User: The target is an AraC family transcriptional regulator from Klebsiella.

Target sequence: MEQHAGDFSVTVRDVRQLTQTESDLLTLLWVLEGSVNLAVAEGASQPLAADGLAIVNRNRRWSLRSAGANAVMILTLSASWLARLDNAFFAVDYQITPRTRDADDGLRRLMRQLLVSGLVNHPGHYRLEANRWLSEIALLLATRFSQPIASTPRRDTEKMEPENSQRGGADRG

Starting antibody Fv, with heavy (HC) and light (LC) chains each numbered sequentially: VH: QVQLKQSDAELVKPGASVKISCKASGYGFTISIYHWVKQKPEQGLDWIGYIYPLLGVTKYNEKFKDKVTLTADKSSSTASMHLNSLTSEDSAVYFCKRQFGNLQYWGQGTTLTVSS VL: DILMTQSHKFMSTSVGDRVSITCKASQDIYNYLAWYQQKPGRSPKVLIYSASNRYTGVPDRFTGSGSGTDFTLTISNVQSEDLTDYFCQQSFDYPYTFGVGTKLELK

Modelled complex:
Amino acid sequence: MEQHAGDFSVTVRDVRQLTQTESDLLTLLWVLEGSVNLAVAEGASQPLAADGLAIVNRNRRWSLRSAGANAVMILTLSASWLARLDNAFFAVDYQITPRTRDADDGLRRLMRQLLVSGLVNHPGHYRLEANRWLSEIALLLATRFSQPIASTPRRDTEKMEPENSQRGGADRG
Amino acid sequence: QVQLKQSDAELVKPGASVKISCKASGYGFTISIYHWVKQKPEQGLDWIGYIYPLLGVTKYNEKFKDKVTLTADKSSSTASMHLNSLTSEDSAVYFCKRQFGNLQYWGQGTTLTVSS
Amino acid sequence: DILMTQSHKFMSTSVGDRVSITCKASQDIYNYLAWYQQKPGRSPKVLIYSASNRYTGVPDRFTGSGSGTDFTLTISNVQSEDLTDYFCQQSFDYPYTFGVGTKLELK
Repeated sequence: MEQHAGDFSVTVRDVRQLTQTESDLLTLLWVLEGSVNLAVAEGASQPLAADGLAIVNRNRRWSLRSAGANAVMILTLSASWLARLDNAFFAVDYQITPRTRDADDGLRRLMRQLLVSGLVNHPGHYRLEANRWLSEIALLLATRFSQPIASTPRRDTEKMEPENSQRGGADRG
Repeated sequence: QVQLKQSDAELVKPGASVKISCKASGYGFTISIYHWVKQKPEQGLDWIGYIYPLLGVTKYNEKFKDKVTLTADKSSSTASMHLNSLTSEDSAVYFCKRQFGNLQYWGQGTTLTVSS
Repeated sequence: DILMTQSHKFMSTSVGDRVSITCKASQDIYNYLAWYQQKPGRSPKVLIYSASNRYTGVPDRFTGSGSGTDFTLTISNVQSEDLTDYFCQQSFDYPYTFGVGTKLELK
């Protein structure tokens, strides 16, 4: 499954080695079959088993590796798409934690709906359905998966504000 | 290189059933969509339907929904088409096509002859 | 069902010529159109996807154009191996449908 619509991308891959450089994309990963190992920035490689979810925040490089057959859904959201919804999306990071366990299944169901929508080739219908599911994903991310950006002493600085619903804003270092 | 290998030509009697198989090589069996196409020389090409093994989704052309059943077997990387209640109108060449995004790979075709 | 019409079942040409094969959809299919080449006894070979994108390995003398309802496959500098059948197919809405084909022949 591969669907691209400018500001977002939905793909399903059988991964052997995939490396992604730093970008302004927010990435959601869902292991539908098999398993993979995910490494984010300089972090240790972490296993994602079948049904595993991960979120890679903007401006991090990351990689996936696997020795066996697998299927990984990769959903990317651009900064421009996020900004059209709410600039507050730039003020936070997103994370799967033990506290999100009851929302994880909701996120999987929405991501599956987005995959099913990709089987429809009518571009108007696809965009409507995709935007519906992506808006619900964005709301779930904002309400259940958002975290304050950890302070860095120094740089980084992109778009800081304004934010509206999550009060954790950071910055500067 | 990814390839599709279809089962051999079939000669069958009216009223019988037949299974035409399409074995995929290489990676990514479940993440590909497998389409089936019927070709009669004078009538051109008819799209029969597809199966997406990863999601368990099938779609059928209404023209074939009572004639055809599509299945996929992950362990053998094989997509199959079962045709029932065969008549002479089912005599044709049948192709499978593996689709992944904009990539596509065609099987070599399987000739089905239904003769009394 | 979306009807795909190729107005010429046969077209005559010479090696080295430029030829254009047309396909018309009975409704707007945006750019969800592919062009296929098929030689006798062989499976179809995709030439163009999404109306204008050349498939990998297809010579640049094959060009797809058009959108909406009117589509054209243009072959510049026709070669002897190009003298075969060409089909359009829409993948916009179910059931997916093909044109009846255009056979390109030596004049």

Reply: All structures and binding effects here are computational predictions, with no experimental measurements behind them.

User: What does HC L55F do?

Reply: It is expected to hurt badly. In the starting design, our template, this CDR-H2 leucine rests against R112 and L115 on a target helix. The mutant has no reliable pose, perhaps because a rigid aromatic ring needs more room than that surface offers. Leucine stays.

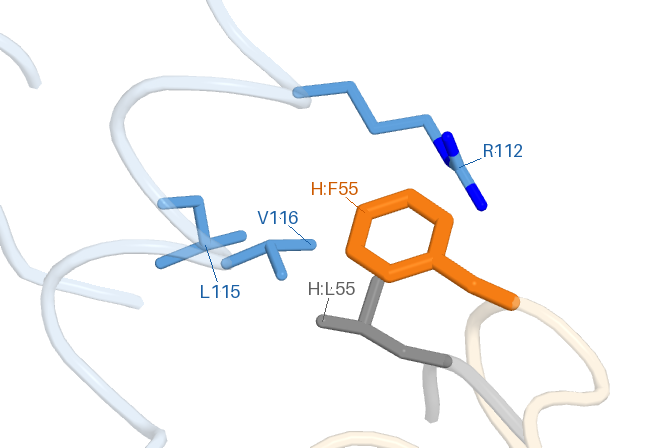
HC L55F beside target R112, L115 and V116, with the old side chain gray, the new one orange and target residues blue. In every panel, a dashed line is a polar contact in that particular model; some don't hold up in repeat predictions, and the text doesn't count them.

User: And HC Y52I?

Reply: This is also expected to hurt a great deal, so the template is unchanged. HC Y52 lies against target M1 and L119, while the isoleucine mutant cannot be placed with confidence. A shorter, branched side chain may be unable to span both residues as the ring does.

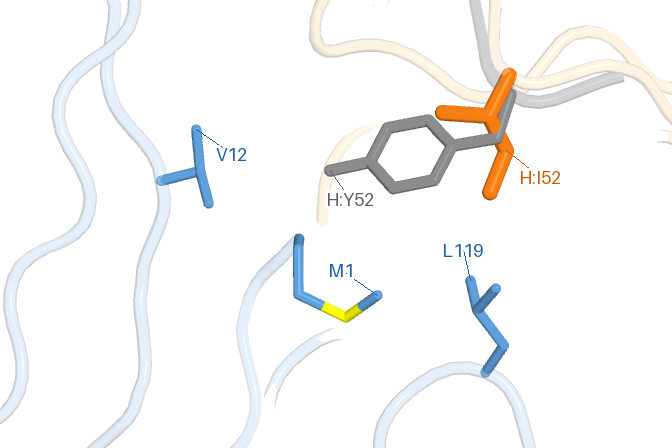
HC Y52I laid onto the template's pose, with target M1, V12 and L119.

User: What about HC G28S/L54K with LC Y94F?

Reply: The combination is expected to hurt severely and is dropped. In the template, the HC G28 backbone hydrogen-bonds to target D14, HC L54 touches target V12, L32 and E33, and LC Y94 hydrogen-bonds to the backbone of target L119. The new contacts are uncertain. Lysine brings charge to a partly hydrophobic patch and phenylalanine lacks the bonding hydroxyl, but no single mutation can be blamed.

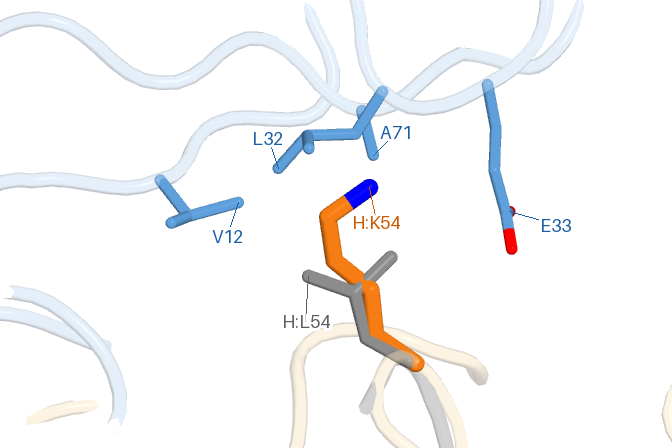
HC L54K overlaid on the template's pose, near target V12, L32, E33 and A71.

User: How does HC T30L/I31P with LC S91T fare?

Reply: It is expected to hurt, and the template stands. Leucine at HC 30 loses threonine's hydrogen bond to target E33 and only grazes the surface. HC I31 touches target V12, D14 and A71, of which proline keeps just A71. LC 91 retains its backbone hydrogen bond to target N121.

Elsewhere, HC Y27 gains target D14, but HC L54 loses target E33 and LC Y94 loses its bond to target L119. The thinner interface plausibly explains the decline.

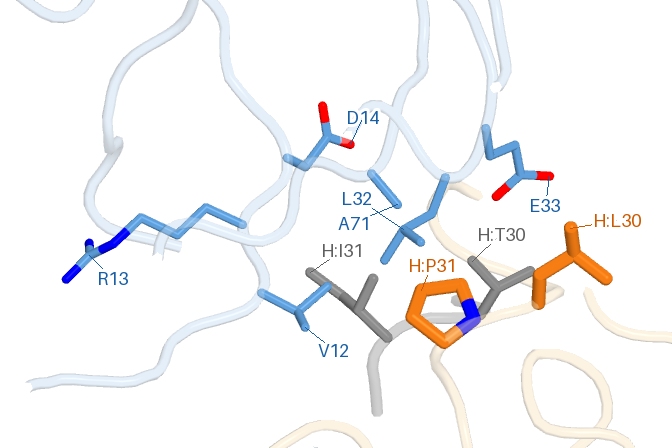
HC T30L/I31P with target V12, R13, D14, L32, E33 and A71.

User: What happens with HC I33L/Y52D/L55R?

Reply: These mutations are expected to hurt greatly, and none is kept. HC I33 only brushes target L119, whereas HC Y52 and L55 together cover target M1, R112, L115 and L119. No dependable pose emerges for the mutant. Charged groups probably suit this largely nonpolar surface poorly, and target R112 might repel the new arginine.

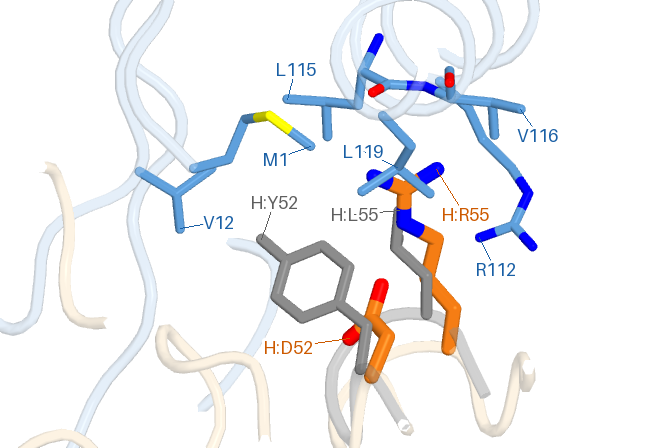
HC Y52D/L55R laid onto the template's pose, with target M1, V12, R112, L115, V116 and L119.

User: And HC T30K with LC Y30W/Y32M?

Reply: That mutant is expected to hurt and is set aside. In the template, HC T30 hydrogen-bonds to target E33, both LC tyrosines lean on target P123, and LC Y32 also bonds to the backbone of target N121. Methionine cannot reproduce that tyrosine's hydrogen bond, but the mutant's placement is too uncertain to show which change matters.

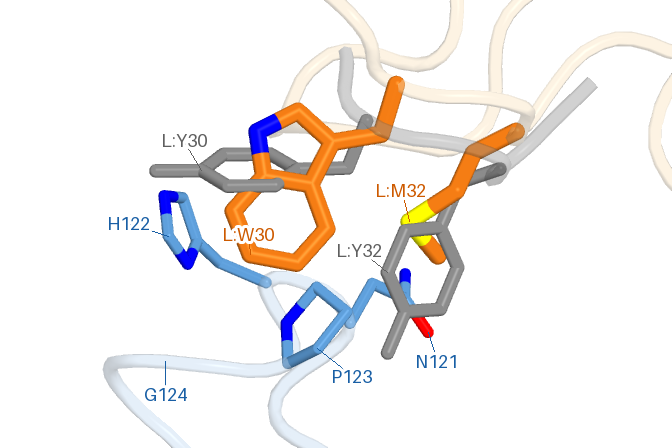
LC Y30W/Y32M beside target N121, H122, P123 and G124.

User: What does HC L55T do?

Reply: Threonine is expected to hurt sharply, so leucine remains. The template's contacts with target R112 and L115 give way to an unresolved pose. Since both larger phenylalanine and smaller, more polar threonine fare poorly alone, the site seems to favor leucine's particular shape and hydrophobicity.

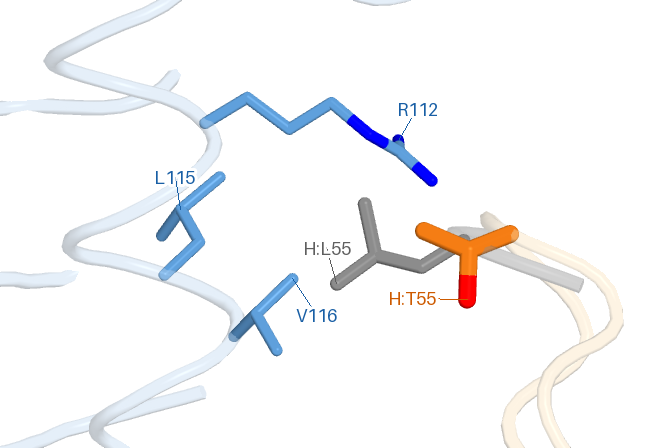
HC L55T superimposed on the template's pose, with target R112, L115 and V116.

User: How about HC Y52E/F100A with LC S91T?

Reply: Together they are expected to hurt heavily and are discarded. The mutant, which has no trustworthy pose, removes the HC Y52 ring from target M1 and L119, along with the HC F100 ring that skims target M1 and V12. LC S91 bonds to target N121 through its backbone, as threonine also can. Losing HC Y52 is a reasonable suspect given HC Y52I, though it is not isolated here.

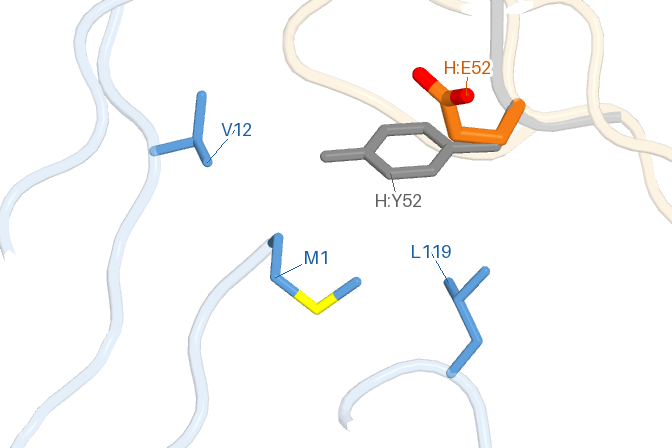
HC Y52E laid onto the template's pose, near target M1, V12 and L119.

User: What is predicted for HC G28T/I31V/L54Y?

Reply: It is expected to hurt badly, leaving the template as it is. The original residues meet target V12, D14, L32, E33 and A71, and their replacements cannot be positioned reliably. Tyrosine may crowd leucine's site, or threonine may restrict a backbone that needs glycine. HC 28 and 54 also change together in the earlier mutant, so their effects remain entangled.

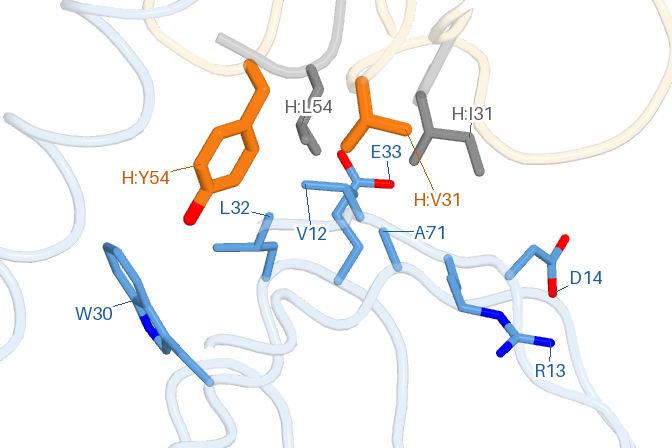
HC I31V/L54Y with target V12, R13, D14, W30, L32, E33 and A71.

User: And HC K59M?

Reply: This mutation is expected to help greatly, and the mutant becomes the template. The CDR-H2 lysine has no stable target contact, while methionine settles against target V120. A flexible, uncharged side chain likely suits that valine and extends the hydrophobic contact along the helix.

The pose shifts as well. HC Y50 gains a hydrogen bond to the backbone of target L119, HC L54 reaches target A71, and LC Y94 meets target V120. Target N121 loses its packing with LC Y32 and its bond to LC S91.

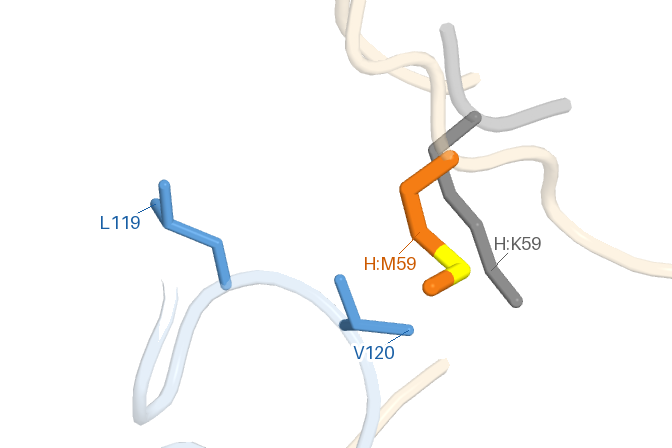
HC K59M beside target L119 and V120.

User: What does HC S32D do on that template?

Reply: It is expected to help and is carried forward with HC K59M. Neither serine nor aspartate at this CDR-H1 position touches the target consistently, so direct contacts do not explain the gain. Elsewhere, LC Y32 and S91 now lie against R172 in the target's tail, and LC S91 bonds to its backbone. The effect may be indirect, through loop shape or longer-range electrostatics.

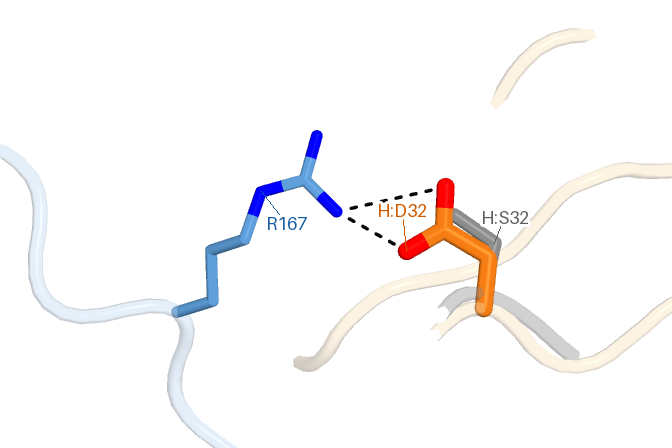
HC S32D with target R167, the previous binder laid onto the new pose.

User: What about HC I31T/I33Q with LC D93Y?

Reply: The set is expected to help, and all three join the template. In a shifted pose, HC T31 keeps isoleucine's contacts with target V12, R13 and A71, loses target D14, and forms a backbone-to-backbone hydrogen bond with target M1. HC 33 goes from resting on target D171 to just brushing target L119. LC 93 touches target H122 before and after.

HC Y52 regains target M1 and HC F100 gains target M1 and E2, while the LC contacts with target R172 disappear. Closer engagement of the target's N-terminus may explain the benefit, but the credit belongs to the group.

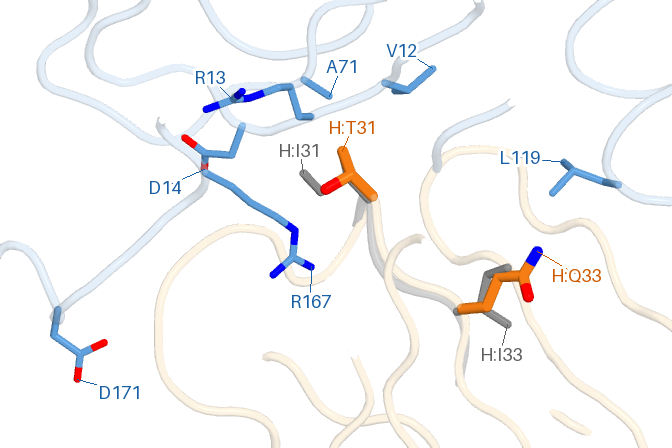
HC I31T/I33Q with target V12, R13, D14, A71, L119, R167 and D171.

User: How does HC Y52P/F100Y/L103V fare?

Reply: It is expected to hurt severely and is not adopted. In the template, HC Y52 contacts target M1 and L119, HC F100 contacts target M1, E2 and R13, and HC L103 has no lasting target contact. The mutant's binding mode is unclear. Proline removes the ring and could distort CDR-H2, consistent with the other HC 52 replacements, although the CDR-H3 mutations may contribute.

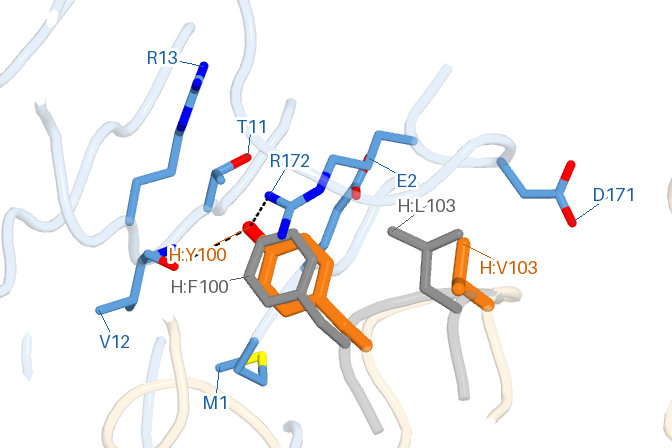
HC F100Y/L103V with target M1, E2, T11, V12, R13, D171 and R172.

User: And HC Y27W/T30V with LC Y32D?

Reply: This is expected to make little difference, so the template is retained. Tryptophan at HC 27 lies against target R16 as tyrosine does. Valine at HC 30 gives up the hydrogen bond to target E33, and aspartate at LC 32 leaves target P123, only grazing G124.

Meanwhile, LC F92 trades target H122 and P123 for packing and a backbone hydrogen bond with target G124, and HC Y50 adds packing against target L119. Gains and losses may cancel.

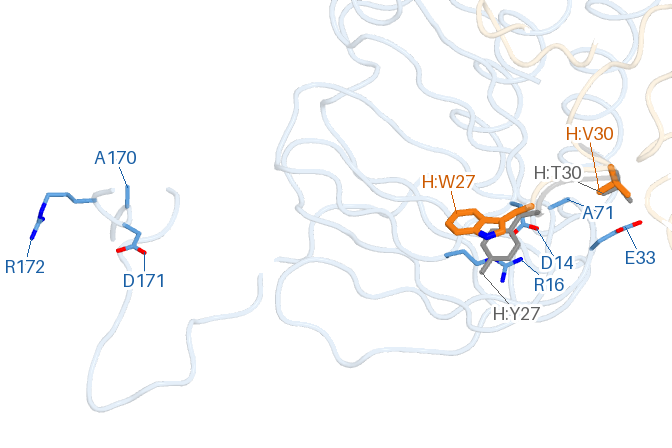
HC Y27W/T30V with target D14, R16, E33, A71, A170, D171 and R172.

User: Which design is best overall, and what does this target want from a binder?

Reply: The best carries HC I31T/S32D/I33Q/K59M and LC D93Y, which together are expected to help greatly relative to the start.

Final sequence: VH: QVQLKQSDAELVKPGASVKISCKASGYGFTTDQYHWVKQKPEQGLDWIGYIYPLLGVTMYNEKFKDKVTLTADKSSSTASMHLNSLTSEDSAVYFCKRQFGNLQYWGQGTTLTVSS VL: DILMTQSHKFMSTSVGDRVSITCKASQDIYNYLAWYQQKPGRSPKVLIYSASNRYTGVPDRFTGSGSGTDFTLTISNVQSEDLTDYFCQQSFYYPYTFGVGTKLELK

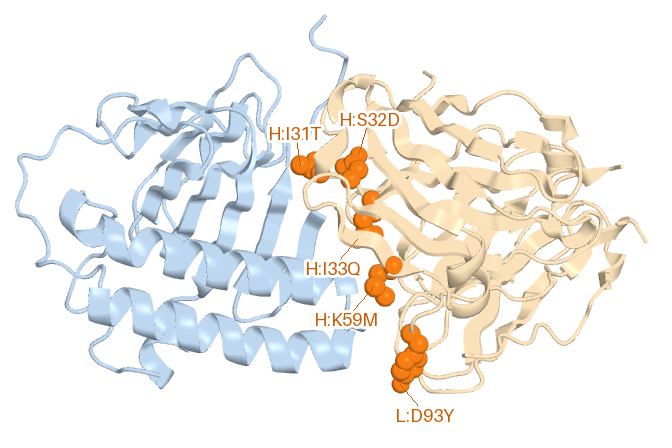
The whole final complex, with the target pale blue, the binder pale orange and side chains that differ from the start as orange spheres.

The predictions favor a hydrophobic CDR-H2 against target L115, L119 and V120. Single mutations give the clearest support to tyrosine at HC 52, leucine at HC 55 and methionine at HC 59. HC V57 adds packing on target L119, whose backbone takes hydrogen bonds from HC Y50 and LC Y94.

On the target's strands, the favored design places HC L54 against target L32, E33 and A71, while HC T31 and F100 engage the target's N-terminus and R13. Target E33 forms a salt bridge with HC K74 and a hydrogen bond with HC T30, though that bond appears dispensable in some combinations. Aromatic residues cover target R16 through HC 27, and target H122 and P123 through LC 32, 92 and 93, with some apparent room for variation. Aspartate is favored at HC 32 despite lacking a steady contact.

The predictions argue most strongly against removing the HC 52 ring or changing the size or polarity of HC L55. Charge or bulk at HC 54 and replacement of HC G28 also look unfavorable, though that evidence comes only from combined mutations.